Reshaping an antibody against the sulfur carrier protein ThiS

The starting design was an antibody Fv modelled against ThiS from Pseudomonadota, with its heavy chain lying across the target's strands and its light chain reaching the C-terminal tail. Nothing was tested at the bench: the structures and all changes in binding are computer predictions. Residues are numbered sequentially along each chain, rather than by an antibody scheme.

Target sequence: MSETLHVQLNGETRRLEPGATITALLEAERLAERRVAVEVNGEIVPRGRHAEHALRDGDKIEIVHALGGG

Starting design: VH: QVQLVQSGAEVKKPGSSVKVSCKASGGNFIKYIFSWVRQAPGQGLEWMGGIQPIFGAANYAQKFQGRVTITADESTSTAYMELSSLRSEDTAVYYCARDGKDIFQRTPDEGVYLGIWGQGTTVTVSS VL: QSALTQPASVSASPGQSITISCTGTSSDVGLLKYVSWYQQHPGKAPKLLIFDVSKRASGVSHRFSGSKSGNTASLTISGLQAEDEADYYCASRSEKQWLVFGTGTKVTVL

Backbone model:
């Protein structure tokens, strides 16, 4: 039985279920319908790979949105 | 070393368009915000607009809305600014500049600031 | 309209300190949340001095400092030197666009 994952999301600790993907994280953060870019441990993960990318304990995840304005 | 190299000087007639290029080297192009700034002779700096290449999303200063188009080509690490319907008052030096931080190192409310500048491109509009 | 207002010129003797103001209009009260300052020598591209109100860019002398109070940002140059003679611009975002430059200040070293 895998243990709960502890990751850093935008500098804050989050707990995730074992096997959580980037897609699952985005849904949990209510970002599934937003245009976002995701970086895991300094590497961009393209949108087409979010559903298959399984997160690992200790991952550093950065999520950003397009700048607003105008 | 991060460097922005712009295309050469242009002489244009009123009513035409100009497209200036800005090639970035020494950085991760897709992660940075790029801006275009102009300066007419003896005048101050004017921000024209900018782009987030990873999103293809641009923002334009109201003064230039409808005449300026800013684009980016990830494959060549090049940003572009095209200004249409040129008139004599568009004679200026046009600079590209890059934000000081990549988008993943910024907070959501952090402002844009121009950390790295190109050498400038002189555009002269004359009849 | 949304322009940041700076004095047109400021002058002082070597070794003195000067302060350049950058004031937003009342309609743009949040305009100076993150202000940056740029130095431009004649014929040259601008150079970043200060970002996020008070943080010096890499390699910038400690003689340059930034601050903000209310709707006014300030750039202070202490120990004025001949090489500081240049044009100076503040910049900040506005409600509708990612960046707006101030009107610019010519600094003359007497």
């Amino acid at each position: 039985m895998s243990e709960t994952l502890h990751v850093q999301l935008n500098g804050e600790t989050r707990r995730l279920e074992p096997g959580a993907t980037i897609t699952a994280l985005l849904e949990a953060e209510r970002l599934a319908e937003r245009r976002v870019a995701v970086e895991v441990n300094g590497e961009i993960v393209p949108r087409g790979r979010h559903a298959e990318h399984a997160l690992r304990d200790g991952d550093k995840i950065e999520i950003v949105h397009a700048l607003g304005g105008g | 070393q991060v460097q922005l190299v712009q295309s050469g000087a242009e002489v244009k007639k009123p009513g035409s368009s100009v497209k200036v290029s800005c090639k970035a080297s020494g950085g991760n192009f897709i992660k940075y915000i790029f801006s275009w700034v102009r300066q007419a002779p003896g005048q101050g700096l004017e921000w024209m607009g900018g782009i987030q290449p990873i999103f293809g999303a641009a923002n334009y200063a109201q003064k230039f809305q409808g005449r300026v188009t800013i684009t980016a080509d990830e494959s060549t690490s090049t940003a572009y600014m095209e200004l249409s319907s040129l008139r004599s008052e568009d004679t200026a030096v046009y600079y590209c500049a890059r934000d000081g931080k990549d988008i993943f190192q910024r907070t959501p409310d952090e402002g844009v600031y121009l950390g790295i500048w190109g050498q400038g491109t002189t555009v002269t509009v004359s009849s | 309209q949304s322009a940041l207002t700076q004095p047109a010129s400021v002058s002082a003797s070597p070794g003195q300190s000067i302060t350049i103001s950058c004031t937003g209009t009342s309609s743009d009260v949040g305009l100076l949340k993150y202000v940056s300052w740029y130095q431009q020598h004649p014929g040259k591209a601008p150079k970043l001095l200060i970002f996020d109100v008070s943080k010096r860019a890499s390699g910038v002398s400690h003689r340059f400092s930034g601050s903000k109070s209310g709707n006014t940002a300030s750039l202070t140059i202490s120990g004025l030197q001949a090489e500081d003679e240049a044009d100076y611009y503040c910049a900040s975002r506005s409600e509708k666009q990612w960046l707006v430059f101030g009107t610019g200040t010519k600094v003359t070293v007497l």

Two aromatic side chains covered much of the site. Heavy Phe55, in CDR-H2, rested on target Arg35, Val36, Ala37, Val64, His65 and Ala66. Heavy Phe104, in CDR-H3, lay against target Ala37, Val38, Glu39, Ile44, Glu62 and Val64. At one edge, heavy Lys31 formed a salt bridge with target Glu39. At the other, heavy Gln52 and light Trp98 packed against target Leu67 and hydrogen-bonded to the tail's backbone. Each round altered the best design so far, the parent sequence, and was compared with it.

In the first round, predicted binding with heavy Gln52→Tyr + Phe55→Asn worsened sharply. Gln52 had touched target Ala66 and Leu67 and hydrogen-bonded to the Leu67 backbone, while Phe55 had covered the patch around target Ala37 and Val64. The variant could not be placed reliably, so its new contacts are unknown. A small polar asparagine probably covers that patch poorly, though the bulky tyrosine may share the blame. The parent stayed.

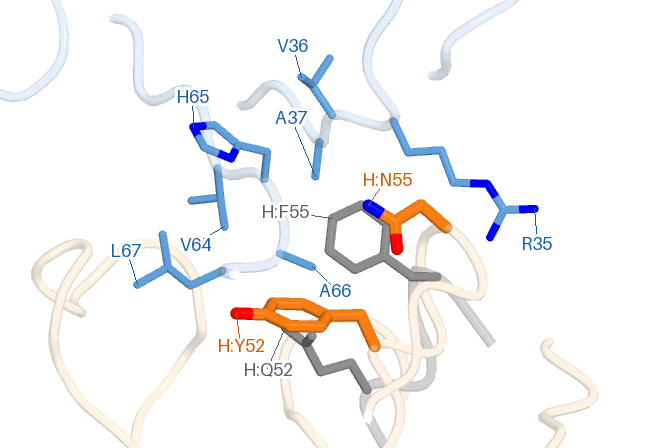
Heavy Gln52→Tyr + Phe55→Asn near target Arg35 to Ala37 and Val64 to Leu67, with old side chains gray, new ones orange and target residues blue. Each close-up shows one of several predicted models, with close polar atoms joined by dashes; some don't hold up in repeat predictions, and the text doesn't count them.

The predicted consequence of heavy Asn59→Asp + Phe104→Trp was weakened binding. Asn59, in CDR-H2, had only grazed target Gly69, whereas Phe104 had sat in the middle of the strands. No dependable pose emerged, and the pair was dropped. Tryptophan may have been too large for the space, but the added negative charge could also have mattered.

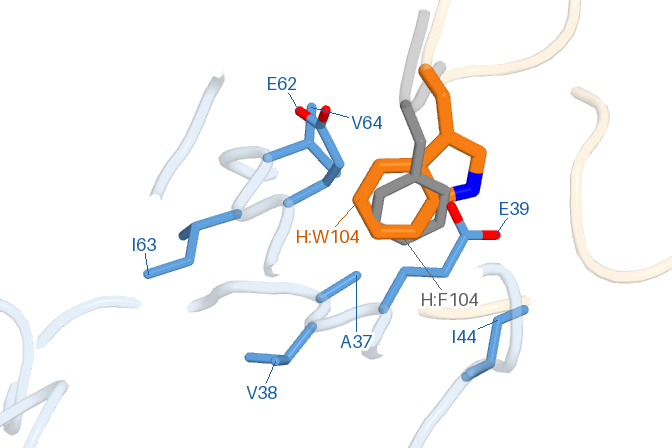
Heavy Phe104→Trp beside target Ala37 to Glu39, Ile44 and Glu62 to Val64.

For heavy Phe55→Ser + Phe104→Gly, the predicted outcome was a large loss of affinity. Both rings that had flanked target Ala37 and Val64 were gone, and the model could not settle on a binding mode. Serine and glycine offer almost no nonpolar surface to bury, which is the likely explanation. The starting design remained the parent.

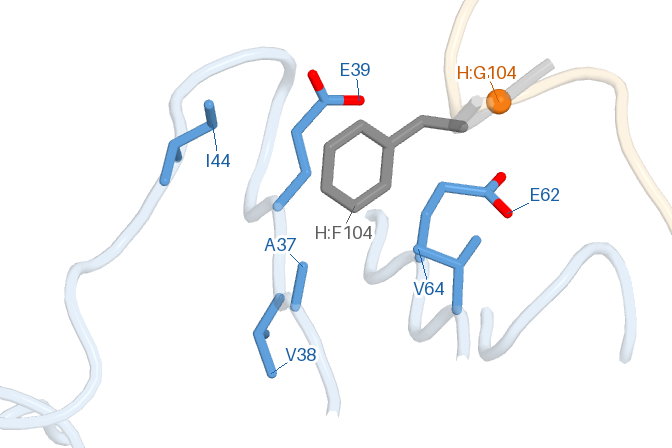
Heavy Phe104→Gly, laid onto the parent's pose, near target Ala37 to Glu39, Ile44, Glu62 and Val64.

Modelled binding with heavy Ile30→Trp + Gln52→Arg + Phe55→Ala + Asn59→Val worsened greatly. Ile30, in CDR-H1, and Asn59 had been marginal, brushing target Ile44 and Gly69 respectively, but Gln52 and Phe55 had held the stretch leading into the tail. Alanine cannot fill a ring's space, and arginine is longer than glutamine and charged. With no trustworthy pose, the causes could not be separated, and nothing was kept.

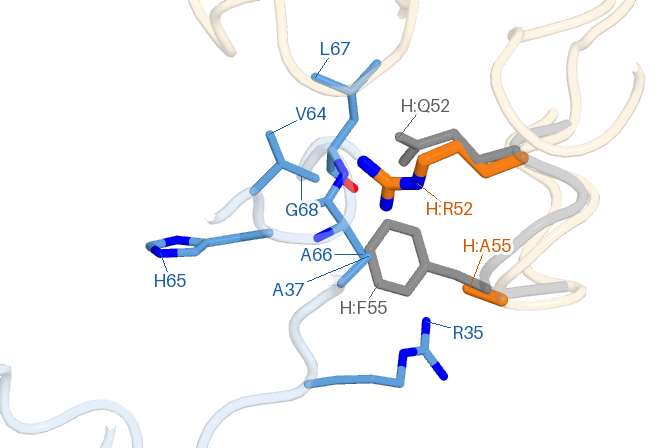
Heavy Phe55→Ala + Gln52→Arg, laid onto the parent's pose, near target Arg35, Ala37 and Val64 to Gly68.

The computed consequence of heavy Phe55→His + Phe104→Trp + light Arg93→Ser was much weaker binding. Light Arg93, in CDR-L3, had no consistent contact in this parent, so suspicion falls on the two strand-covering rings. Histidine is flat like phenylalanine but more polar, and tryptophan is bulkier. The pose was again uncertain, and the variant was discarded.

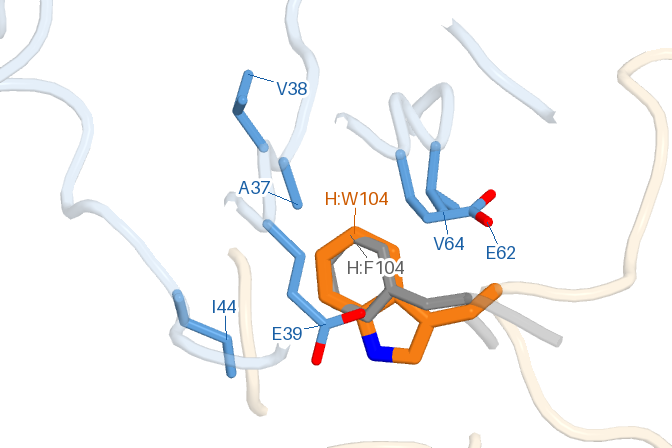
Heavy Phe104→Trp against target Ala37 to Glu39, Ile44, Glu62 and Val64.

For heavy Phe104→Val + Thr107→Ser, the model predicted a gain of affinity. Valine kept only target Glu62 and Val64 from the ring's broad footprint. Ser107, in CDR-H3, skimmed target His65 and Leu67, where threonine had made no lasting contact. Heavy Lys31 let go of target Gly42 and Ile44 but added a salt bridge to Glu62, and heavy Asn28 gained a hydrogen bond to target Glu39. Heavy Gln52 lost its packing on target Leu67. A compact side chain at 104 may have let polar partners reach the glutamates, although neither substitution was tried alone. This became the parent.

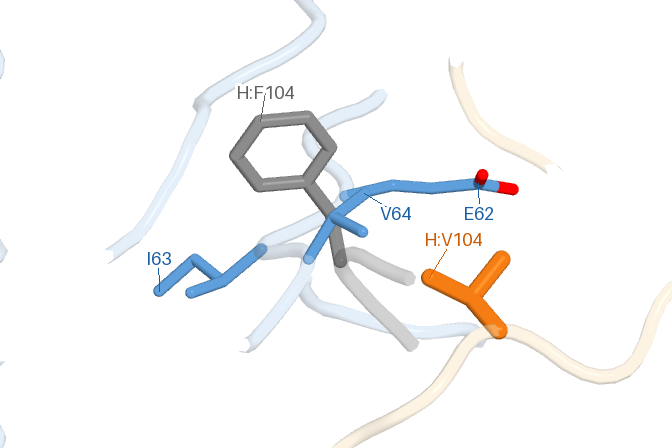
Heavy Phe104→Val beside target Glu62, Ile63 and Val64, with the old binder laid onto the new pose.

Predicted binding with heavy Phe55→Met + Pro108→Val worsened steeply. In this parent, Phe55 also hydrogen-bonded through its backbone to target Arg35. Pro108, in CDR-H3, packed against target His65 and shared a backbone hydrogen bond with Gly68. The variant had no convincing pose and was set aside. Methionine is nonpolar but lacks a flat face, and removing proline may have loosened the loop.

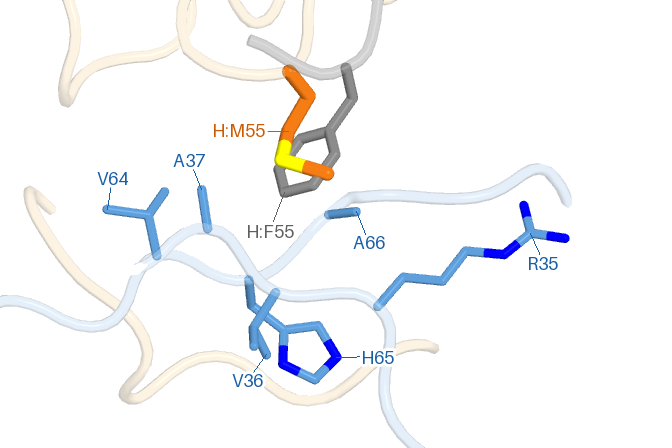
Heavy Phe55→Met near target Arg35 to Ala37 and Val64 to Ala66.

The expected consequence of heavy Phe55→Lys + Pro108→Phe was severely weakened binding. The same contacts were at stake, and the replacements could not be located with confidence. Lysine would bring a positive charge to a largely nonpolar patch beside target Arg35, while phenylalanine would add bulk where the loop met the tail. The parent was unchanged.

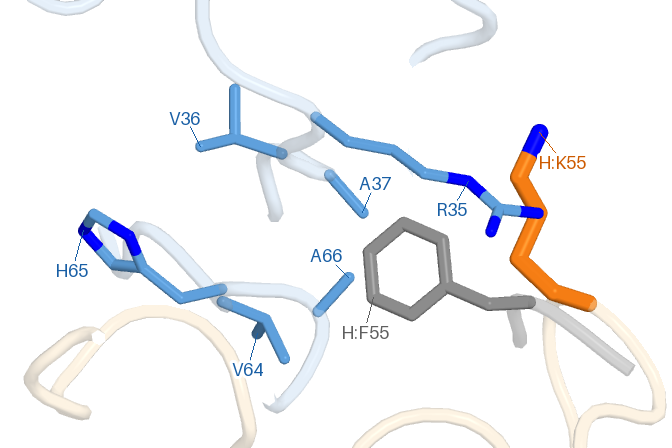
Heavy Phe55→Lys, laid onto the parent's pose, near target Arg35 to Ala37 and Val64 to Ala66.

For heavy Phe55→Trp + Ser107→Asp + Pro108→Lys + light Arg93→Asn, the prediction was a large loss of affinity. Light Arg93 had by now formed hydrogen bonds to the backbone of target Gly68 and Gly69, which the shorter asparagine might not reach. The set also enlarged the ring at heavy 55 and put charges at positions that had touched target His65. No reliable pose remained to show which mattered, and none was retained.

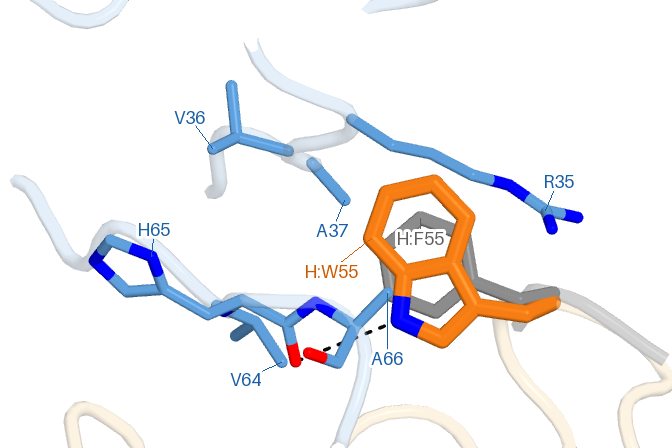
Heavy Phe55→Trp beside target Arg35 to Ala37 and Val64 to Ala66.

Computed binding with heavy Ala57→Ile + light Gly30→Arg + Gln97→Ser improved. Heavy Ile57, in CDR-H2, lightly touched target Arg35, Ala66, Leu67 and Gly68, where alanine had no stable contact. Light Arg30, in CDR-L1, newly brushed target Gly70, while light Ser97, in CDR-L3, gave up glutamine's faint contact with it. Heavy Pro108 lost its bond to target Gly68. Longer side chains at the rim may have helped, but such light contacts explain little. All three were carried forward.

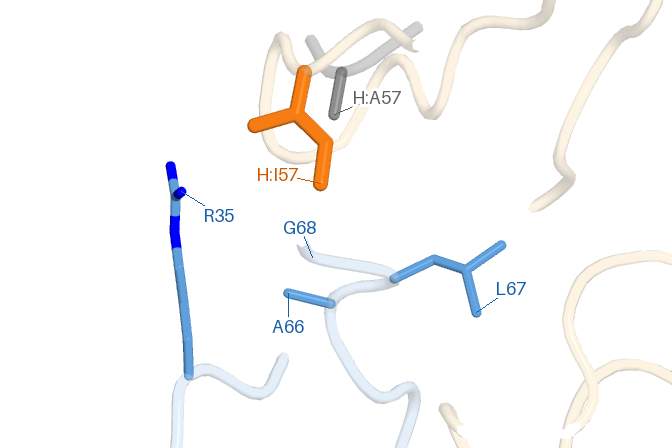
Heavy Ala57→Ile near target Arg35, Ala66, Leu67 and Gly68.

The predicted consequence of heavy Asn28→Thr + Ile33→Leu + Ile54→Val + Ile103→Val was strengthened binding. Thr28, in CDR-H1, kept asparagine's hydrogen bond to target Glu39, packed against it, and added a bond to the backbone of target Gly42. Its hydroxyl and methyl groups plausibly suit this partly polar edge. Leu33 still touched target Leu67, Val54 still touched target Ala37 and Ile44, and position 103 remained without a steady partner. Elsewhere, heavy Gln105 gained a backbone hydrogen bond with target His65, and heavy Gln52 regained its packing on target Leu67. The four shared the credit and entered the parent together.

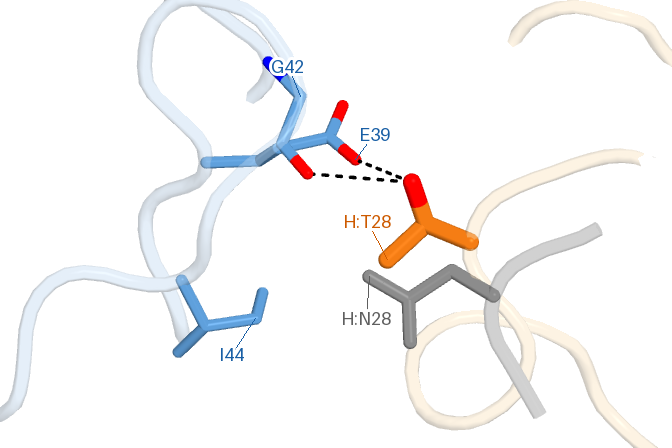
Heavy Asn28→Thr beside target Glu39, Gly42 and Ile44.

For heavy Val103→Tyr + light Arg93→Tyr, the modelled outcome was a loss of affinity. Heavy Tyr103 found new packing against target Asn10 and Glu62, but light Tyr93 merely grazed target Gly68, losing arginine's bonds to Gly68 and Gly69. Tail hydrogen bonds that the parent made through heavy Pro108 and light Arg30 also vanished. Glycines offer mostly backbone, which arginine is well equipped to bind, so the looser tail probably outweighed the new packing. The parent was kept.

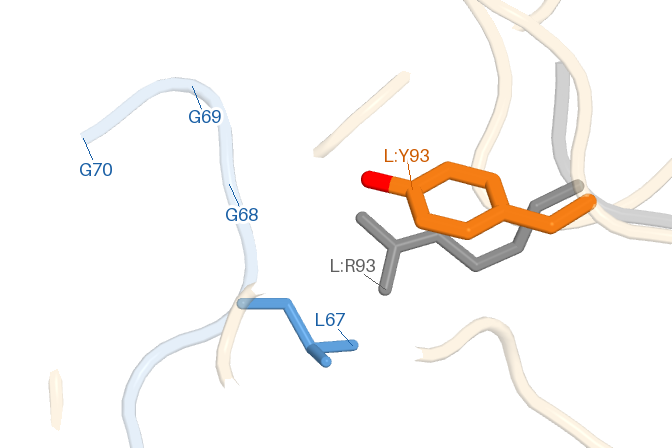
Light Arg93→Tyr near target Leu67 to Gly70.

Predicted binding with heavy Val54→Leu + light Arg30→Tyr worsened. Leucine touched the same target Ala37 and Ile44 as valine, while tyrosine lost arginine's hydrogen bond to the backbone of target Gly70. Heavy Thr28 and Ile30 slipped from target Gly42 and Ile44, and heavy Gln52 from target Ala66. Gains included a salt bridge from heavy Arg106 to target Glu12. Either a freed tail or leucine nudging its neighbours could explain the decline, and neither substitution was adopted.

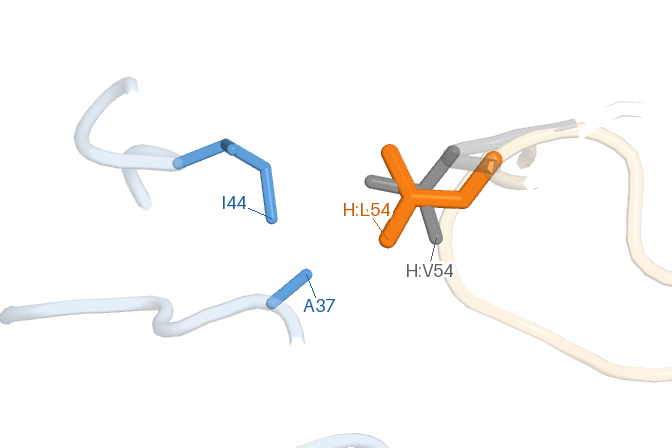
Heavy Val54→Leu against target Ala37 and Ile44.

The computed consequence of heavy Val103→Leu + Gln105→Pro was stronger binding. Leu103, like valine, had no persistent contact. Pro105 preserved glutamine's backbone bond with target His65 and its packing on Leu67. Heavy Val104 gained packing on target Glu62, and heavy Arg106 on target Asn10. However, some packing on target Ile44, His65 and Ala66 was lost, and heavy Asp102 came close to the like-charged target Glu62. The contacts give no clear explanation, though proline may have stiffened CDR-H3 in a useful shape. The pair was carried forward.

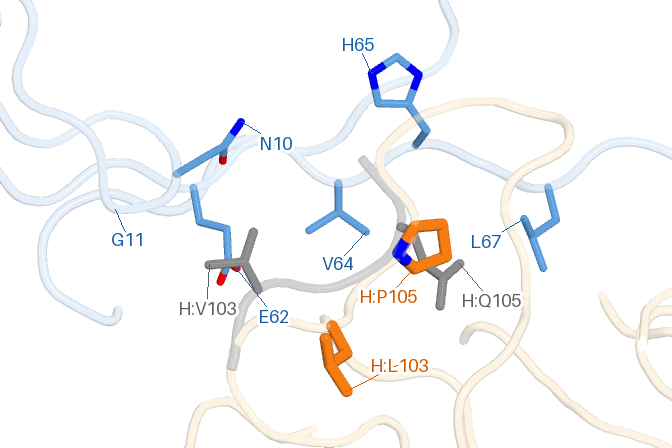
Heavy Gln105→Pro + Val103→Leu near target Asn10, Gly11, Glu62, Val64, His65 and Leu67.

For heavy Ile30→Leu + Val104→Ser, the predicted outcome was a loss of affinity. Leucine kept isoleucine's contact with target Ile44. Serine still touched target Val64 and traded valine's packing on Glu62 for a hydrogen bond. Heavy Arg106 lost its salt bridge to target Glu62, and heavy Ile57 left target Ala66, although the repulsive approach of heavy Asp102 also disappeared. The hydroxyl was probably poor compensation for the salt bridge and valine's nonpolar surface. The parent stood.

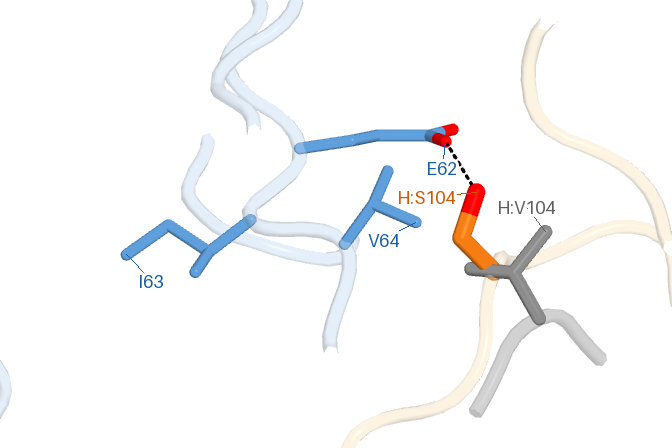
Heavy Val104→Ser beside target Glu62, Ile63 and Val64.

The best design overall came from the fourteenth round, with a confidently modelled interface and far better predicted binding than the start. It carried heavy Asn28→Thr + Ile33→Leu + Ile54→Val + Ala57→Ile + Ile103→Leu + Phe104→Val + Gln105→Pro + Thr107→Ser, and light Gly30→Arg + Gln97→Ser.

Final design: VH: QVQLVQSGAEVKKPGSSVKVSCKASGGTFIKYLFSWVRQAPGQGLEWMGGIQPVFGIANYAQKFQGRVTITADESTSTAYMELSSLRSEDTAVYYCARDGKDLVPRSPDEGVYLGIWGQGTTVTVSS VL: QSALTQPASVSASPGQSITISCTGTSSDVRLLKYVSWYQQHPGKAPKLLIFDVSKRASGVSHRFSGSKSGNTASLTISGLQAEDEADYYCASRSEKSWLVFGTGTKVTVL

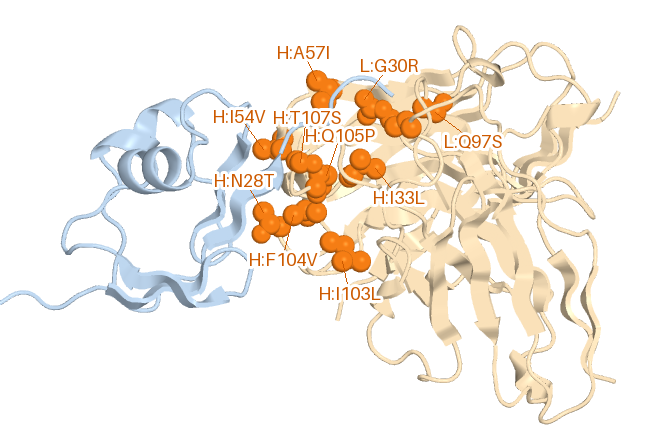
The whole final complex, with the target pale blue, the binder pale orange and side chains that differ from the start as orange spheres.

The predictions favor a binder that covers the nonpolar patch around target Ala37 and Val64, with phenylalanine at heavy 55 and a compact hydrophobic residue such as valine at heavy 104. Beside that patch, they favor polar and positive partners for target Glu39 and Glu62, supplied by heavy Thr28, Lys31 and Arg106. Along the tail, they favor enclosing target Leu67 with heavy Leu33, Gln52, Pro105 and light Trp98. The backbone from target His65 to Gly70 calls for hydrogen bonds, here from heavy Gln52, the CDR-H3 main chain, and light Arg30, Arg93 and Trp98.

The changes to avoid are less certain, because substitutions always came in groups. Every variant that replaced heavy Phe55 was predicted to bind far worse, including those that also replaced heavy Pro108. The predictions likewise went against designs with tryptophan, glycine or serine at heavy 104, or with tyrosine in place of either light-chain arginine on the tail.